Q: How can a small binder cover a surface that mixes greasy and aromatic side chains with charged ones, when burying a charge without a partner is costly? The site is on a bacterial four helix bundle protein, and the binder is a 63-residue minibinder with two helices.

Target: MLRTYQDLKVWQKAYALCLRVYKVTRIFPAEERYGLTSQMRRAAISIPCNIAEGYGRKTRKEYVQALYIAYGFNCVLETHVLWAVYLGYIASEGMKGLEEEIREVERMLKGLISSLESKE

Starting binder: NIYKRLVPKAKIMIAHANIILSWLYVLKAKGINVEQTEKNIEFMKEIRAELRRELAEYERRAQ

The two are predicted to dock like this:
């Protein structure tokens, strides 16, 4: 069986988080379409995209670099979620699930980066 | 003209929807969570259709 970045658990979690963000932001006010909604969706999709890009890189250093970029977008997404909650767009129950998924992706990225950096 | 600024943004959002759809079609072909994957495909198609309608409107108003 051909192995791809889609076999990575961190990618699978980041992809699922991305879909969750699209679903949560569907009900945001129309005024946010090209504001917070757009920003959240962009941050969310950038996580699995950078994981995929890093997986296809030739060197470990390039892979780690892409994973740090994905990590940064995961942090940006968390910041946007906090703003969406503050503005009343996300109910507390939706926040809990999003935060759990964001933190899981964070931990998996940290673990993968640490593993790759320790092999040198 | 604000619509000239909105056209490229709508195009980028459509491109993102297409990326997600391409991932979903691969998962469907692999038989992974087929029922949920199909629901997610329909959801993302609706998102993309909405964006395409907005893009067409913005392009008309940007002229």
């Amino acid at each position: 069986m051909l192995r791809t970045y889609q076999d990575l658990k961190v990618w699978q979690k980041a992809y699922a988080l991305c879909l969750r963000v699209y679903k949560v932001t569907r009900i945001f006010p129309a005024e946010e379409r090209y504001g917070l909604t757009s920003q959240m969706r962009r941050a969310a999709i950038s996580i699995p995209c950078n994981i995929a890009e890093g997986y296809g890189r030739k060197t470990r250093k390039e892979y780690v670099q892409a994973l740090y970029i994905a990590y940064g977008f995961n942090c940006v997404l968390e910041t946007h979620v906090l703003w969406a909650v503050y503005l009343g767009y996300i109910a507390s129950e939706g926040m809990k699930g999003l935060e759990e998924e964001i933190r899981e992706v964070e931990r998996m990225l940290k673990g993968l980066i640490s593993s790759l950096e320790s092999k040198e | 003209n604000i619509y000239k600024r909105l056209v490229p943004k709508a195009k980028i959002m459509i491109a993102h929807a297409n990326i997600i759809l391409s991932w979903l079609y691969v998962l469907k072909a692999k038989g992974i969570n087929v029922e949920q994957t199909e629901k997610n495909i329909e959801f993302m198609k609706e998102i993309r259709a909405e964006l395409r309608r907005e893009l067409a409107e913005y392009e008309r108003r940007a002229q």

A: It has to match both shape and polarity, position by position. Every structure and binding outcome discussed here is computed, not measured.

Q: On the binder's first helix, I19 rests against target I45. Does I19F impair binding?

A: Yes, predicted binding is severely impaired, and the mutant has no reliable placement on the target. A phenyl ring is probably too bulky for the space isoleucine fills.

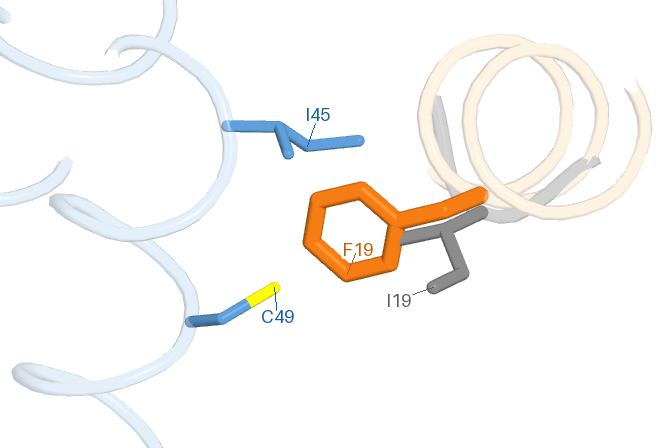
I19F near target I45 and C49, with the old side chain gray, the new one orange and target residues blue. Each close-up shows one of several predicted models, with close polar atoms joined by dashes; the description keeps to bonds found in a majority of the models.

Q: Binder W23 hydrogen-bonds to target Y5 and lies against target W11, Y15, I45, P48 and C49. So if I introduce W23F, does binding go down?

A: Yes, it drops sharply in the prediction, and no convincing complex forms. Phenylalanine is still aromatic, but the site likely needs the larger indole ring, its hydrogen-bonding NH, or both.

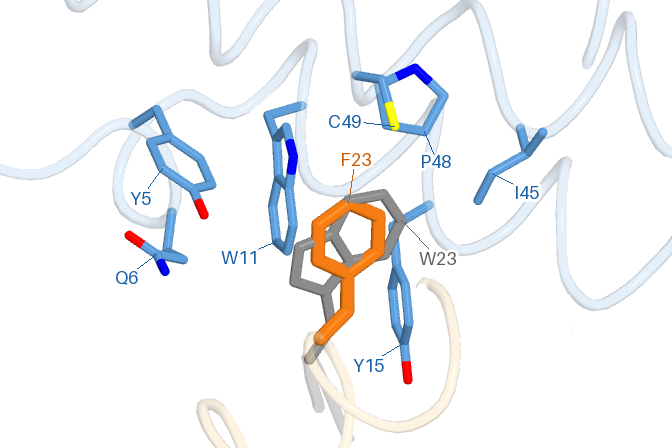
W23F among target Y5, Q6, W11, Y15, I45, P48 and C49.

Q: Binder H16 touches target R42 and I45. Hypothetically, would H16M make binding worse or better?

A: Far worse, as modelled, with no dependable binding position. A flexible, nonpolar methionine may be a poor substitute for a compact polar ring where charged and greasy surfaces meet.

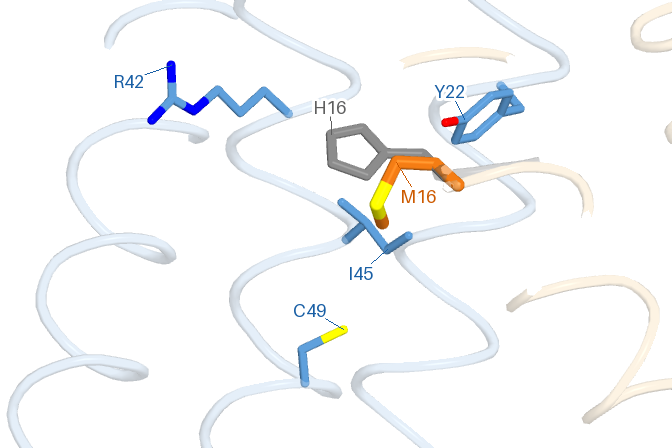
H16M overlaid on the earlier design's pose, with target Y22, R42, I45 and C49.

Q: Binder K9 leans on target Y34. Is binding better after K9W, or not?

A: Better, yes, by prediction. W9 contacts target R33, Y34 and S38 and hydrogen-bonds to that serine. Binder Y58 gains a hydrogen bond to target Y34, while binder A10 and M13 lose their contacts in this patch. The broad ring plausibly covers it better than lysine's thin chain. This mutant becomes the best design so far.

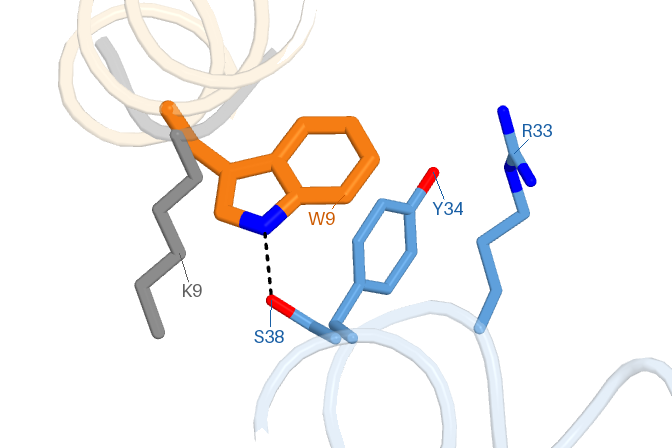
K9W beside target R33, Y34 and S38.

Q: On the binder's second helix, L51 only grazes target R33. With K9W in place, does L51Y impair binding?

A: No, it improves predicted binding. Y51 lies against target R33 and hydrogen-bonds to target R41, and binder E50 gains a salt bridge to target R33. Tyrosine's reach and polar tip seem to suit these arginines. The best design so far now carries K9W+L51Y.

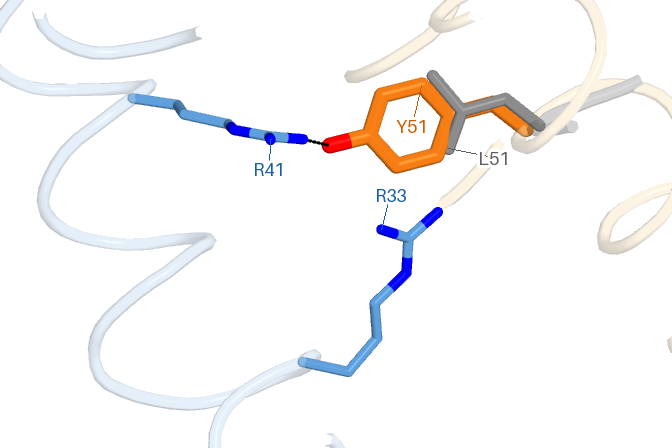
L51Y with target R33 and R41.

Q: Binder F43 sits against target Y22 and K23. If I add F43A to that design, does binding go down?

A: Yes, computed binding falls steeply. A43 merely brushes target R26, and a methyl group presumably leaves bare the surface that the ring covers.

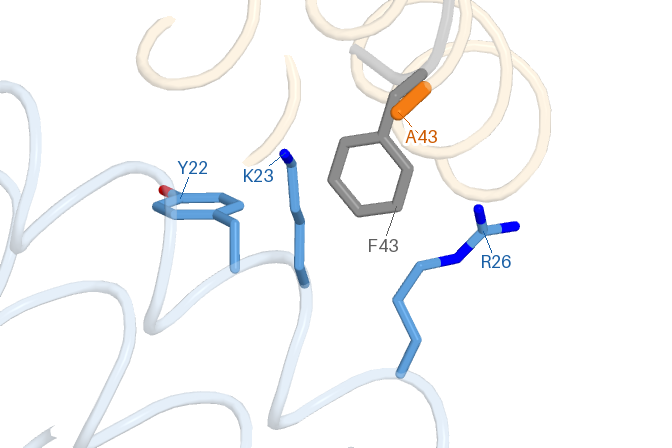
F43A facing target Y22, K23 and R26.

Q: Binder W23 occupies its pocket by target Y5 and W11, and binder V26 skims target Q6. Would W23L+V26T make binding worse or better?

A: Much worse, the prediction says. L23 keeps only target W11 and Y15, T26 still skims target Q6, and binder L27 loses target Y15. The mutations are not separated here, but W23F suggests that losing tryptophan is the main cost.

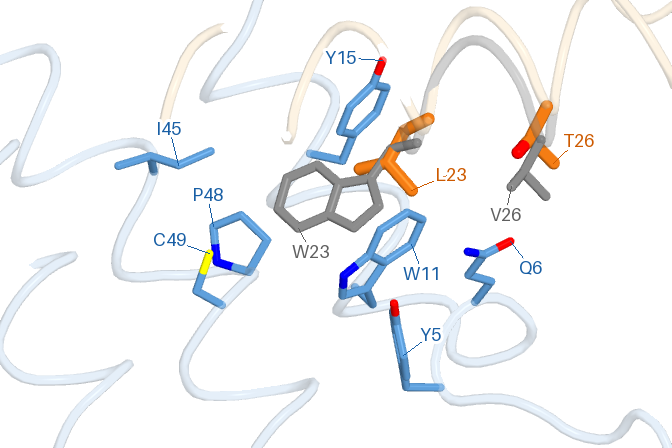
W23L+V26T with target Y5, Q6, W11, Y15, I45, P48 and C49.

Q: Binder I20 nestles among target C18, L19, Y22 and I45, while binder F43 covers target Y22 and K23. Is binding better after I20K+F43Y, or not?

A: It is predicted to be far worse, and the binder sits differently. K20 forms a salt bridge with target E53 and a hydrogen bond to target N50. Y43 touches target G56 and R57 and hydrogen-bonds to the backbone of target E53 and G56. A charge in the greasy patch is the likelier culprit, though neither mutation is examined alone.

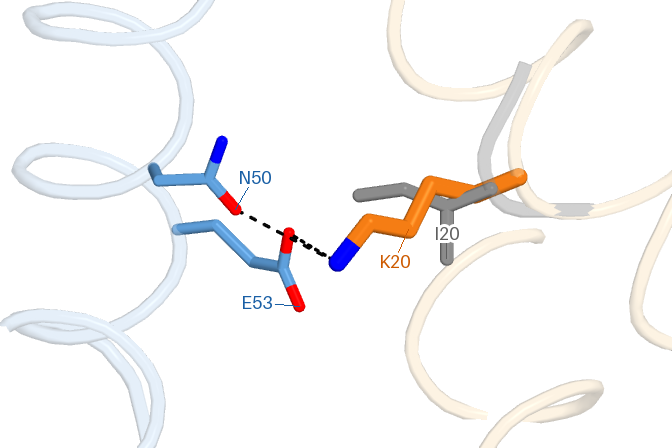
I20K with target N50 and E53, the old binder overlaid on the new pose.

Q: Binder M44 contacts target L19 and Y22. Does M44R impair binding?

A: Yes, modelled binding is badly impaired, and no trustworthy arrangement emerges. Arginine has the length, but its charge is probably hard to bury against these residues.

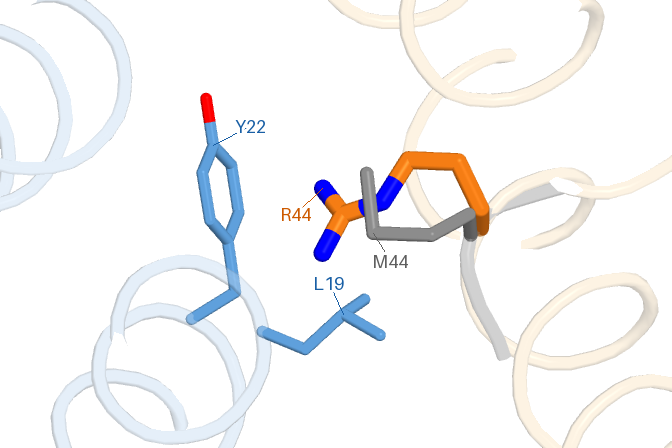
M44R overlaid on the earlier design's pose, with target L19 and Y22.

Q: And if I introduce M44V at that same contact, does binding go down?

A: Yes, a large drop is predicted. The binder shifts, V44 has no lasting contact, and binder W23 loses target I45. Together, the two substitutions suggest that position 44 needs both reach and nonpolar character.

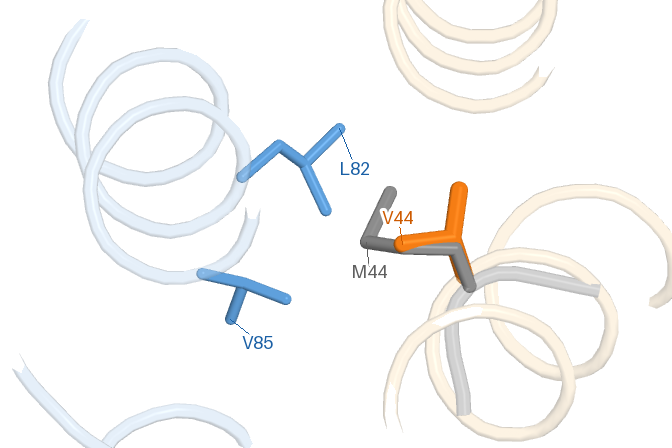
M44V with target L82 and V85, the old binder overlaid on the new pose.

Q: In the best design so far, binder H16 rests on target I45. Would H16E make binding worse or better?

A: Worse, as computed. E16 keeps that contact and adds a salt bridge to target R42, but binder M13 loses target R41 and binder W23 loses target I45. As with methionine, the histidine's shape may be what is missing, and a new charge pair does not make up for it.

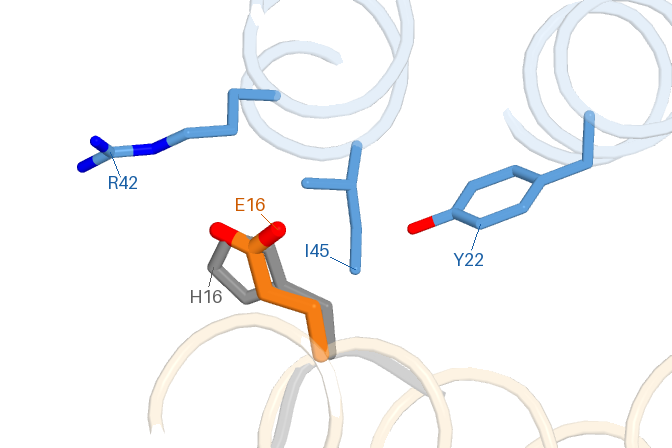
H16E near target Y22, R42 and I45.

Q: Binder V26 has only glancing contact with target Q6. Is binding better after V26A, or not?

A: Not better; the prediction is about the same. A26 grazes the same residue, so valine's extra bulk apparently adds little.

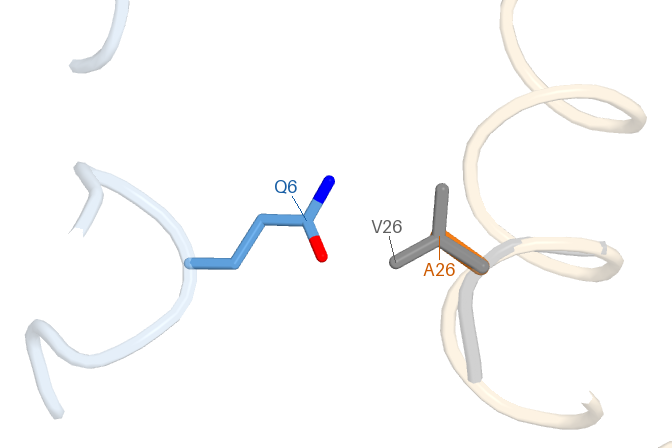
V26A beside target Q6.

Q: Binder Q36 just reaches target K23. Does Q36E impair binding?

A: No, predicted binding is left intact. E36 makes no persistent contact, although binder I19 picks up target C49. An acid near a lysine need not pair with it, perhaps because both remain surrounded by water.

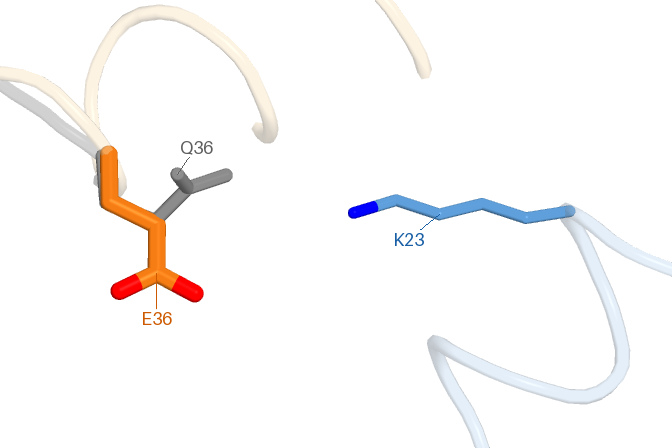
Q36E with target K23.

Q: Binder E54 forms a salt bridge with target R33. So if I introduce E54D, does binding go down?

A: No, it is expected to hold steady. D54 keeps the bridge, so the shorter acid seems sufficient. Binder E50 loses its own bridge to that arginine, while binder I19 and F43 gain contacts with target C49 and R26, respectively.

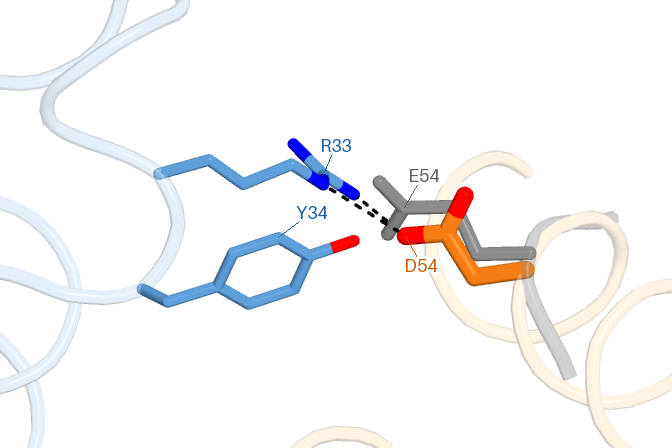
E54D near target R33 and Y34.

Q: Beyond that salt bridge, binder Y58 lies against target Y34 and hydrogen-bonds to it. Would E54D+Y58F make binding worse or better?

A: Neither, in the prediction. D54 still pairs with target R33, and F58 touches target Y34 without the hydrogen bond, so the hydroxyl looks dispensable. None of these neutral mutations is carried forward.

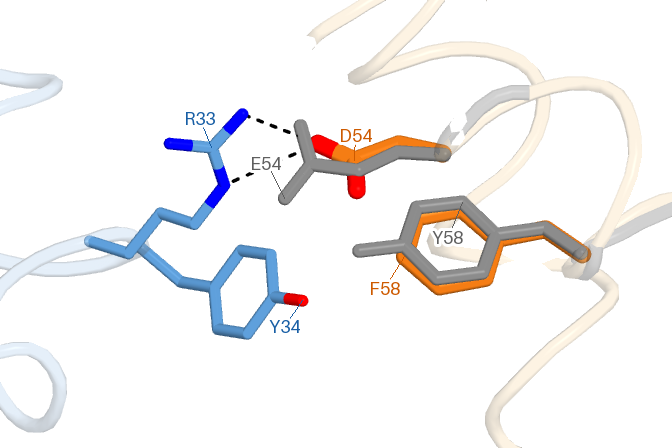
E54D+Y58F with target R33 and Y34.

Q: At the same contact with target Y34, is binding better after Y58R, or not?

A: No, modelled binding is worse. R58 both touches and hydrogen-bonds to target Y34, and other contacts appear, although binder E50 loses its bridge to target R33. The contacts do not clearly explain the result. Since phenylalanine is tolerated, a neutral ring may suit this arginine-rich region better than another positive charge.

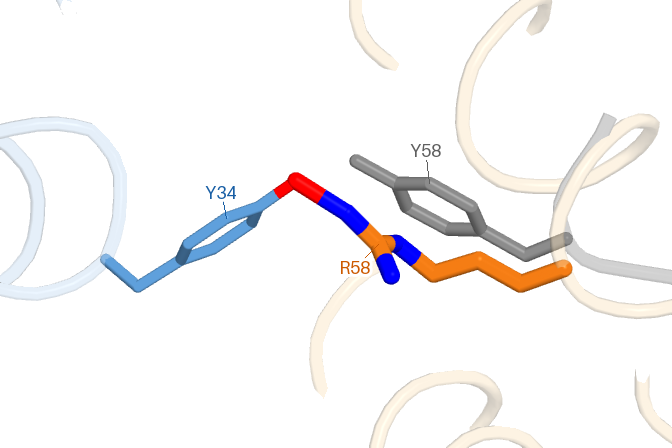
Y58R beside target Y34.

Q: Binder I12 has no consistent target contact, and binder L24 leans on target Y15. Does I12E+L24S impair binding?

A: No, it improves computed binding. E12 forms a salt bridge with target R42, and S24 hydrogen-bonds to target Y15. Binder W23 gains a backbone hydrogen bond with target Q6, and binder L27 and I32 reach target W11 and Q12, respectively. Binder M13 loses target R41, and binder N40 its hydrogen bond to target K23. The small serine may let this end settle closer while glutamate adds attraction, but the credit cannot be divided. Both join the best design so far.

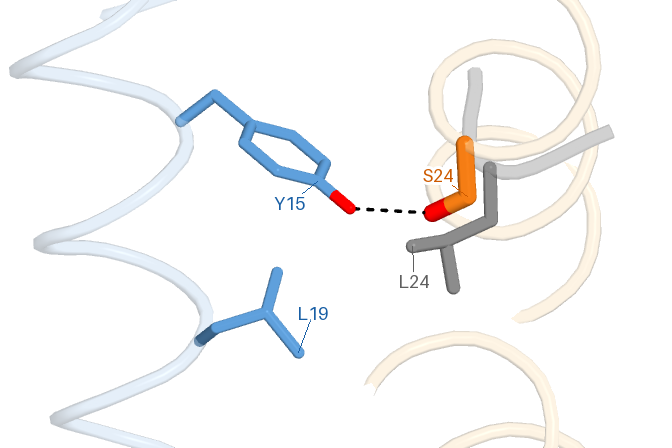
L24S near target Y15 and L19.

Q: Binder E50 forms salt bridges with target R26 and R33. If I introduce E50N, does binding go down?

A: No, predicted binding holds about steady, and the mutation is not kept. N50 has no stable partner, binder Y51 loses target R33, and binder W23 loses its backbone bond with target Q6. The contacts do not explain this tolerance, though exposed salt bridges often contribute little.

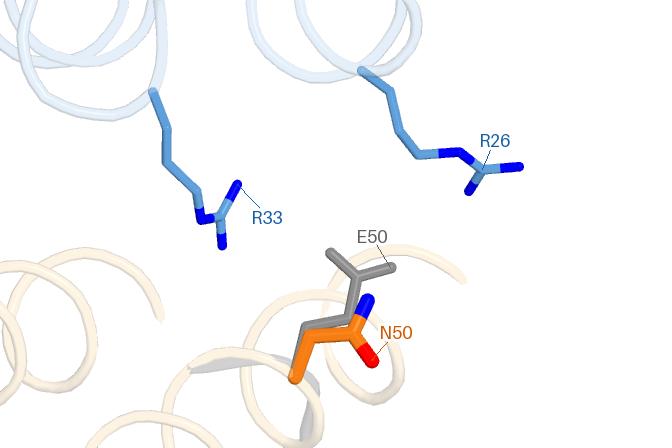
E50N with target R26 and R33.

Q: Which design comes out best overall?

A: The one carrying K9W+I12E+L24S+L51Y. It is predicted to bind far better than the start, with a confidently modelled interface.

Its sequence: NIYKRLVPWAKEMIAHANIILSWSYVLKAKGINVEQTEKNIEFMKEIRAEYRRELAEYERRAQ

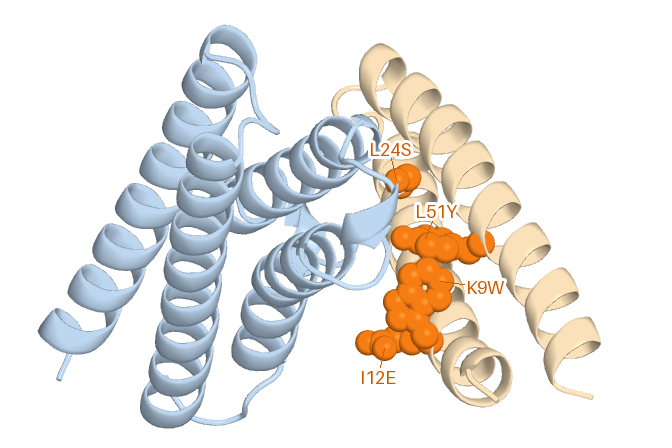
The whole final complex, with the target pale blue, the binder pale orange and the side chains changed by K9W+I12E+L24S+L51Y as orange spheres.

Q: So what does this target want from a binder?

A: The predictions favor a closely fitted, largely nonpolar core. On the binder, that means tryptophan at 23, isoleucine at 19 and histidine at 16 around target I45. Against target Y22, it means an aromatic ring at 43, a long nonpolar chain at 44 and probably a hydrophobic residue at 20.

Around that core, they favor tryptophan at binder position 9 and tyrosine at 51 near target R33, and a ring at 58 against target Y34. Glutamate at 12 together with serine at 24 suits target R42 and Y15. Binder positions 26, 36, 50 and 54 tolerate the substitutions considered.

The predictions argue against shrinking the binder's side chains at 23, 43 or 44, enlarging the one at 19, and putting charge into the core or arginine at 58. They also warn against trading a well-fitted side chain for a salt bridge.